# Fitting a nanobody to a bacterial response regulator

The target is a response regulator transcription factor from Pseudomonadota, possibly just one domain of it, and the binder is a 126-residue nanobody.

Target sequence: MKPQAQLTERETEVLRLLVRGFTVNEISAQLNRTKQTISTQKKSAMSKLNARNDFELLQCAQSLGLVS

Starting nanobody: EVQLQASGGGLVQAGGSLRLSCAASGRTSGILTMAWFRQAPGKEREFVTAITWRVGRTSYTDSVKGRFTISRDNAKNTVYLEMNSLKPEDTAVYYCATTTSFFDYGYDGEGEYNYWGQGTQVTVSS

Computed backbone of the complex, before any changes:
């Protein structure tokens, strides 16, 4: 399993919150980062995981155990 | 590919209670959030409440807070809306909705939801 090893700590934080149902606005406030930064980190995670849309990103996160 | 079936509506007197159900079928594995919206005659559809599927976080519009409770049963792919202390202004068609996409802004934007049920009528008489 190499895709999770390529995610940064910050990207992993964003993905964990997304799969729990937090909005980009809530993640921005919780992590004290701009919405633009959160969106960029989500897009970077999607690229690293070869997820083309949010459904695929969720499936990748589930397979990596980030939902717990 | 997700189908939603809302039920449990009816006629009730002010101060009364109703419980709505929304059962999901089809490709339910990607469901992130389920919500209730309502539309009174002549008005725009408005957000009522939502619940996140995996962790059960809830959000409510101010006018129903303390009176309505949303819950989920993941094993049955179903959400419930317990409506107490009903008022005539709660009269509306109640729609359940779901999304398989992550939210950008908030749970209250109907454009964030990509699957919708047919709705169930709730009528509260004075």
């Amino acid at each position: 399993m190499k895709p999770q090893a390529q995610l940064t700590e910050r990207e992993t934080e964003v993905l964990r919150l997304l799969v729990r149902g937090f909005t980009v606005n809530e993640i921005s406030a919780q992590l004290n980062r701009t919405k633009q930064t959160i969106s960029t980190q989500k897009k970077s995670a999607m690229s690293k995981l070869n997820a083309r849309n949010d459904f695929e990103l969720l499936q990748c996160a589930q397979s990596l155990g980030l939902v717990s | 590919e997700v189908q939603l079936q809302a039920s449990g509506g009816g006629l009730v007197q002010a101060g009364g209670s109703l419980r709505l159900s929304c059962a999901a079928s089809g490709r339910t594995s990607g469901i992130l959030t389920m919500a209730w919206f309502r539309q009174a005659p002549g008005k725009e559809r408005e957000f009522v409440t939502a619940i996140t599927w995996r962790v059960g976080r809830t959000s409510y519009t101010d006018s129903v807070k303390g009176r309505f409770t949303i819950s989920r049963d993941n094993a049955k792919n179903t959400v419930y809306l317990e409506m107490n202390s009903l008022k005539p202004e709660d009269t509306a068609v109640y729609y359940c909705a779901t999304t398989t996409s992550f939210f950008d802004y908030g749970y209250d934007g109907e454009g964030e939801y990509n699957y919708w049920g047919q709705g169930t009528q709730v009528t509260v008489s004075s």

Numbering runs sequentially along each chain, with no antibody scheme. Every structure and binding outcome here is computed, not measured.

The starting design sits across several target helices and a connecting loop. In the binder's CDR3, F102 nestles among target L18, V19, D54, L57 and L58, while F103 through Y105 hydrogen-bond through the backbone to target T23, V24 and N25. In CDR2, R54 rests against target Q62 and V67, and R57 forms a salt bridge with target E26. CDR1's L32 leans on target L58.

Each trial makes substitutions in the nanobody and is compared with the working design, the best so far.

## The central pocket and its rim

Does F102Y/G106N help, hurt or do neither? It hurts predicted binding, and the variant has no reliable pose. Tyrosine adds a hydroxyl to a ring in mostly hydrophobic surroundings, while asparagine replaces a flexible glycine that grazes target T23. Either could be responsible, and neither is kept.

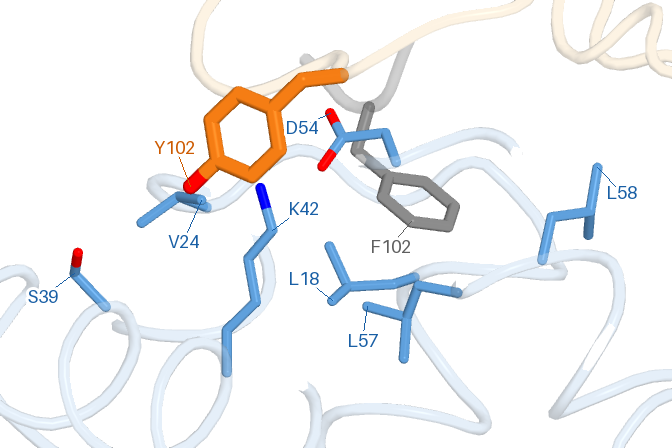
F102Y laid onto the earlier pose near target L18, D54, L57 and L58, with the old side chain gray, the new one orange and target residues blue. These views use one predicted model apiece and draw its polar contacts as dashes; a bond that most other predictions lack is treated as absent in the text.

How does R27K/R54L affect binding? The predicted effect is neutral. Binder position 27 gives up only a faint touch on target F55, and leucine at 54 meets target Q62 and V67 as arginine does. Binder Y105 loses its backbone hydrogen bond to target T23. The working design stays unchanged.

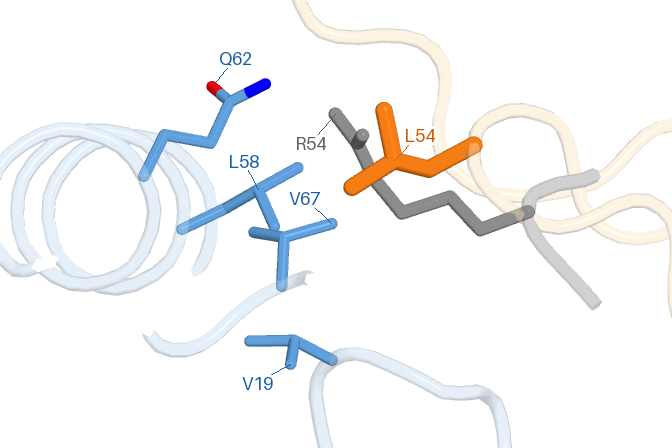
R54L beside target V19, L58, Q62 and V67.

Does binding survive R27L/L32Q intact? Yes, and it is predicted to improve. Neither new side chain obviously explains why: L27 has no steady contact, and Q32 only brushes target L58. However, binder R54 now hydrogen-bonds to the backbone of target V19 and reaches L58, so the gain may be indirect. Both substitutions enter the working design.

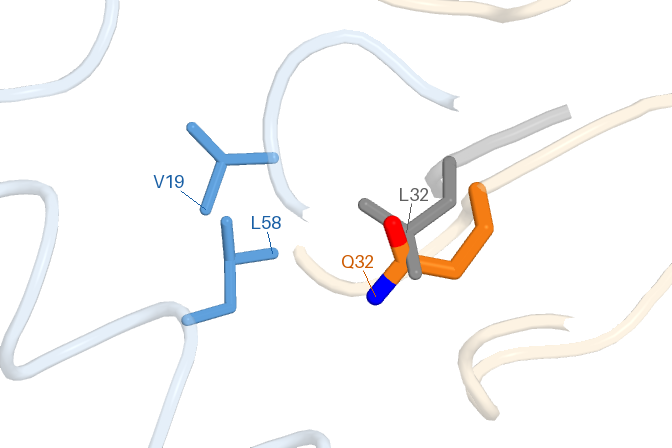
L32Q near target V19 and L58.

Is binding enhanced by T100I/F102L? No, it is predicted to fall sharply, with no dependable pose. Binder T100 only skims target D54 and F55, whereas F102 fills the central pocket. A smaller, nonaromatic leucine may leave that space poorly filled, though isoleucine could share the blame. The pair is dropped.

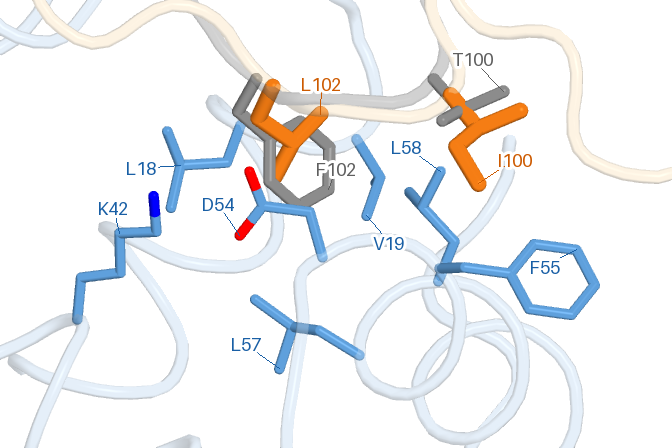
T100I/F102L with target L18, V19, D54, F55, L57 and L58.

## The target's loop and the face around F55

Does Y107H impair binding? No, it improves predicted binding. Histidine preserves tyrosine's hydrogen bond to the backbone of target G21 and its contact with T23, but gives up a hydrogen bond to E26. The smaller ring may suit this loop, although the contacts alone do not explain the gain. H107 is carried forward.

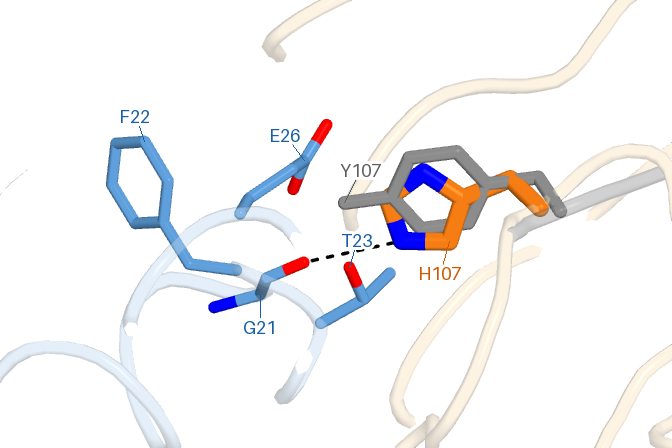
Y107H beside target G21, F22, T23 and E26.

Is G30L/T100F bad news for binding? No, good news: predicted binding rises. Glycine and threonine hardly reach the target, but leucine now lies against target F55, L58 and Q62, and phenylalanine also meets F55. Covering this hydrophobic surface plausibly helps, though the credit cannot be divided.

Elsewhere, binder Q32 gains a hydrogen bond to the backbone of target L18 and settles against L58, while binder R54 shifts from target L58 to V67. Binder Y105 loses its backbone bond to target N25, and H107 leaves target T23. Both substitutions join the working design.

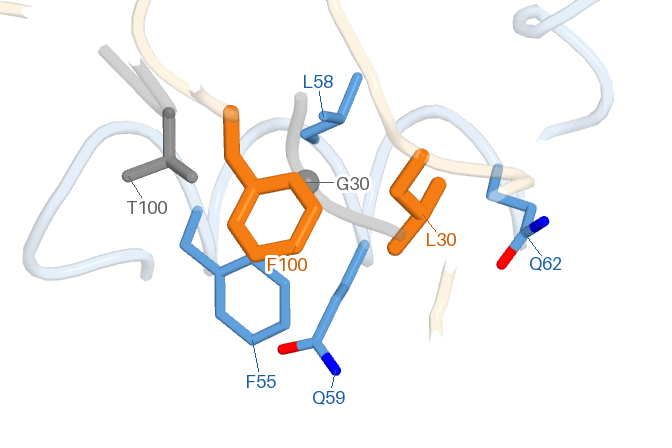
G30L/T100F with target F55, L58, Q59 and Q62.

## CDR2 and the interface margins

Does S101R/N114Q help, hurt or do neither? Neither, in the prediction. Arginine could in principle pair with target D54, but it only grazes that residue, as serine does. Binder position 114 has no lasting contact either way. The pair is not adopted.

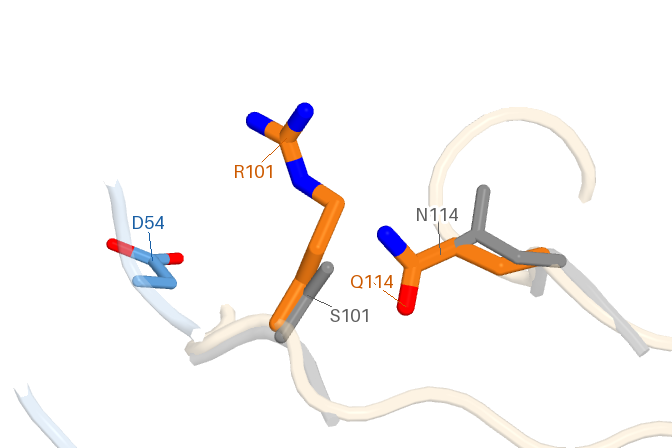
S101R/N114Q with target D54.

What is the effect of R54L alone? It is strongly unfavourable in the prediction, and no trustworthy pose emerges. Binder R54 now hydrogen-bonds to the backbone of target V19, which a leucine side chain cannot do. That bond is absent from the starting design, perhaps explaining why leucine is tolerated there alongside R27K. Arginine stays.

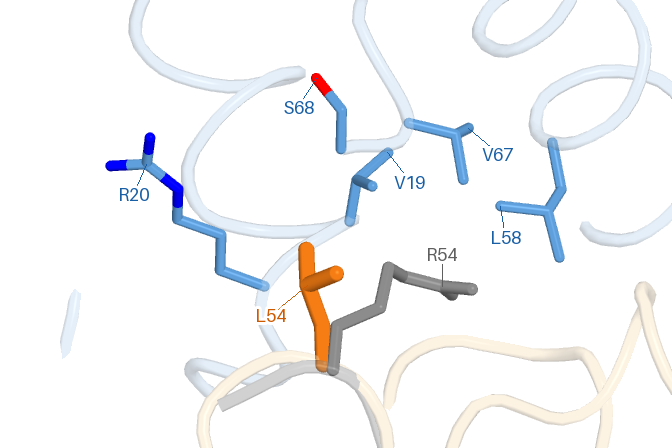
R54L laid onto the earlier pose near target V19, R20, L58 and V67.

Does binding survive E110P intact? No, it is predicted to weaken. Neither residue touches the target consistently, so contacts offer no explanation. Proline restricts the backbone and might disturb the shape of CDR3. The working design keeps E110.

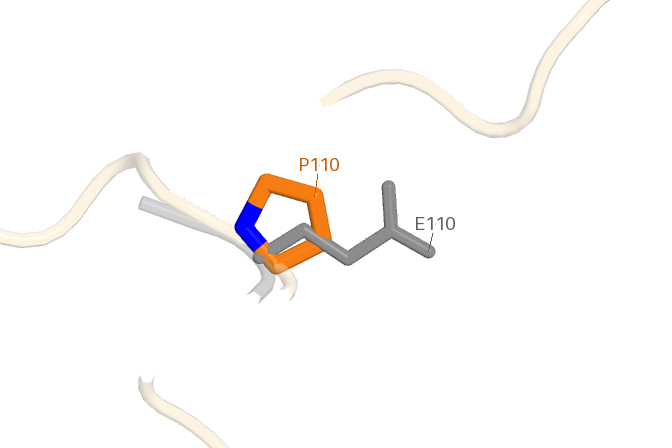
E110P, with no target residue close enough to draw.

Is binding enhanced by T33V? No, the prediction has it diminished. Valine swaps a hydroxyl for a methyl at a binder position without steady target contact, and binder H107 regains its contact with target T23. Neither observation accounts for the decline. T33 stays.

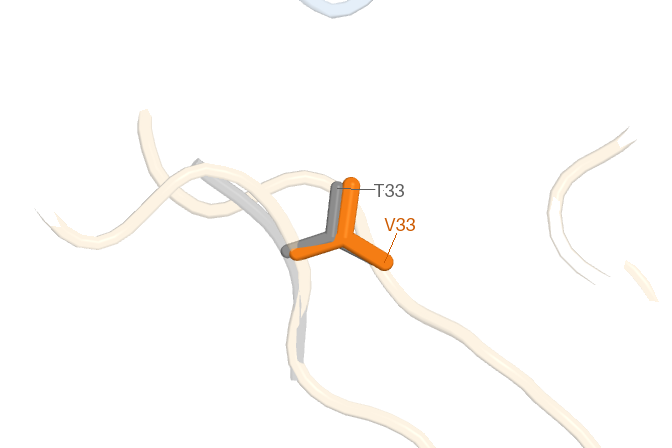
T33V, with no target residue close enough to draw.

Does S101R alone impair binding? No, predicted binding is left intact. Again the arginine merely brushes target D54, showing that opposite charges can be neighbours without forming a salt bridge. Serine remains.

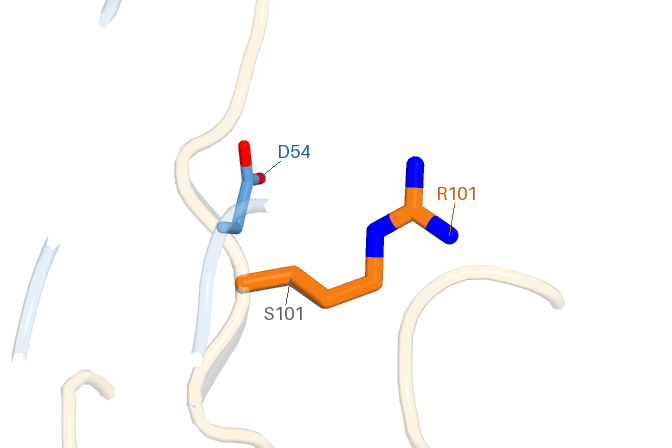
S101R near target D54.

Is R54L/S101R bad news for binding? Yes, predicted binding suffers badly. Leucine keeps the contact with target V67 but loses the bond to V19's backbone, and a new bond from binder R57 to the backbone of target G21 does not compensate. The separate trials of these substitutions point to R54L as the likely cause. Neither is kept.

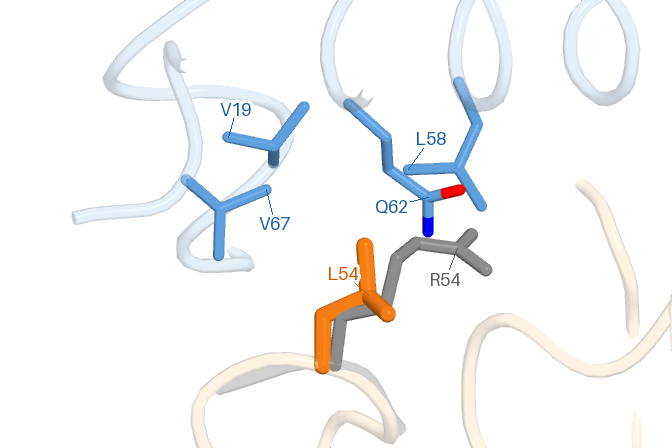
R54L, with the old binder laid onto the new pose, near target V19, L58, Q62 and V67.

## Around the rim and along the backbone

Does L27H help, hurt or do neither? It is predicted to be neutral. In the current working design, binder L27 rests against target F55, and histidine lets that contact go. It seems dispensable, perhaps because binder L30 and F100 also cover F55. Leucine stays.

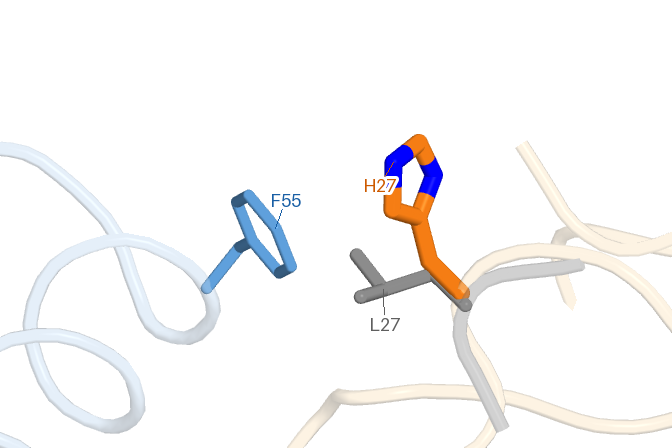
L27H near target F55.

How does D104M affect binding? Predicted binding is essentially unaltered. Methionine trades aspartate's contact with target K35 for one with V24, while the backbone hydrogen bonds to target V24 and N25 persist. Those bonds need no particular side chain, which may explain the tolerance. D104 is retained.

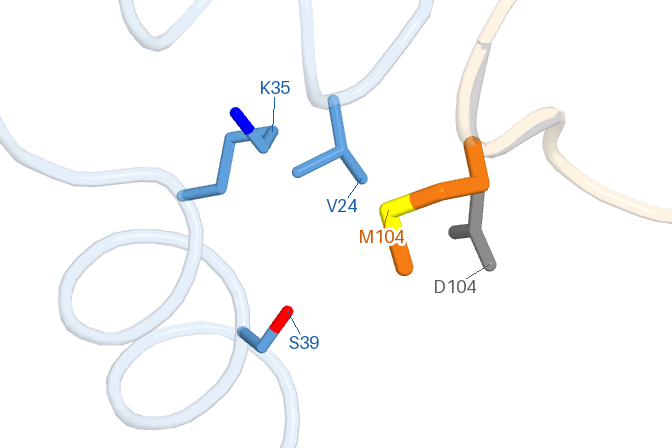
D104M with target V24, K35 and S39.

Does binding survive T52A/R54K intact? No, it is predicted to weaken greatly, and the pose becomes uncertain. Alanine trims the threonine that sits against target G21. Lysine keeps the positive charge but lacks arginine's reach and broad hydrogen-bonding group, so it may serve target V19 poorly. Their effects cannot be separated, and both are discarded.

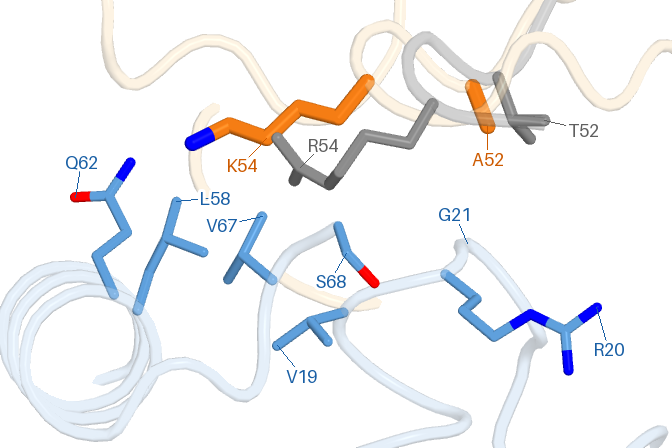
T52A/R54K with target V19, R20, G21 and V67.

Is binding enhanced by Q32T/D104N? No, it is predicted to diminish. The shorter threonine loses glutamine's bond to the backbone of target L18 and only skims L58. Asparagine keeps the backbone bonds to target V24 and N25 but leaves K35. Since methionine is tolerated at 104, Q32T is the likelier culprit, though it is not tested alone. Neither is adopted.

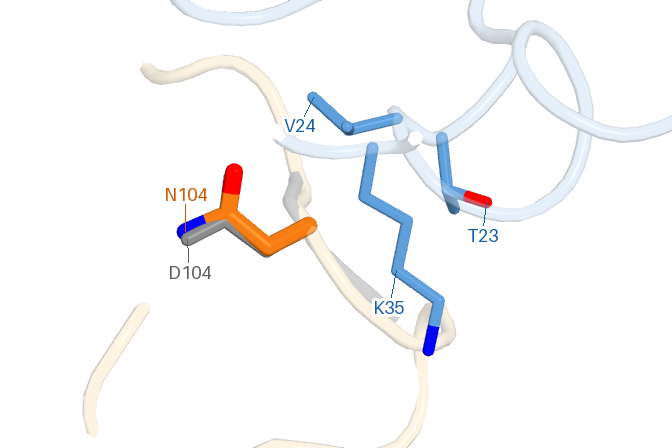
D104N with target T23, V24 and K35.

Does T33V/R54L impair binding? No, predicted binding stays about the same, although each substitution hurts alone. Binder L54 meets target R20 and V67, V33 grazes target G21, and H107 returns to target T23. The bonds from binder positions 54 and 32 to the backbones of target V19 and L18 are both lost. Repacking may compensate, but the contacts do not settle it. The working design stands.

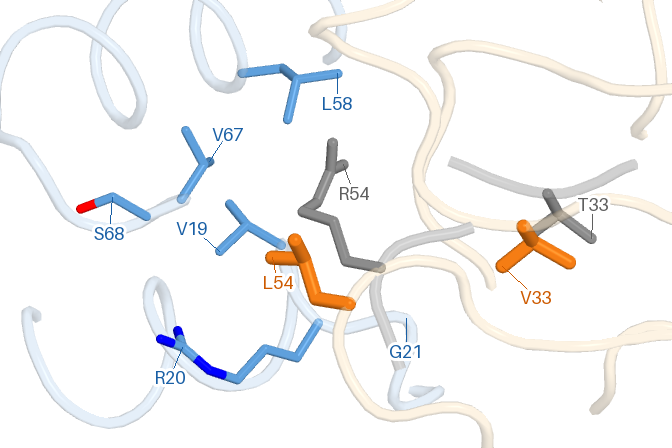
T33V/R54L with target V19, R20, G21, L58 and V67.

## What this target wants

The best design carries R27L/G30L/L32Q/T100F/Y107H. It is predicted to bind far better than the starting nanobody, and its interface is modelled with confidence.

Final nanobody: EVQLQASGGGLVQAGGSLRLSCAASGLTSLIQTMAWFRQAPGKEREFVTAITWRVGRTSYTDSVKGRFTISRDNAKNTVYLEMNSLKPEDTAVYYCATTFSFFDYGHDGEGEYNYWGQGTQVTVSS

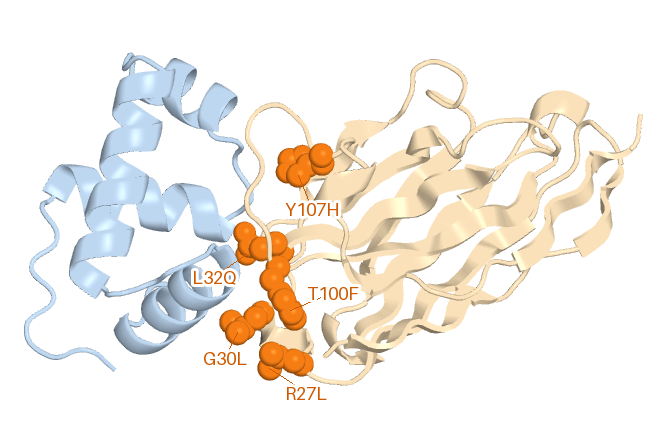
The whole final complex, with the target pale blue, the binder pale orange and side chains that differ from the start as orange spheres.

The predictions favor a hydrophobic centre ringed by hydrogen bonds to the target's backbone. Binder F102 fills the pocket formed by target L18, V19, D54, L57 and L58, and both variants replacing it fare worse, though each carries another substitution. Bulky nonpolar residues at binder 30 and 100, tested together, suit the surface around target F55.

At the rim, the models favor binder Q32, R54 and H107, whose polar side chains reach the backbones of target L18, V19 and G21 respectively. Binder 103 and 104 hold target V24 and N25 through their main chain, and binder R57 keeps its salt bridge with target E26. Binder positions 27, 101, 104 and 114 appear to allow some side-chain freedom.

The predictions argue against proline at binder 110, valine at 33 on its own, and probably a shorter side chain at 32. Replacing binder R54 is usually costly once it bonds to target V19, but the exception with T33V shows that a substitution has to be judged together with its neighbours.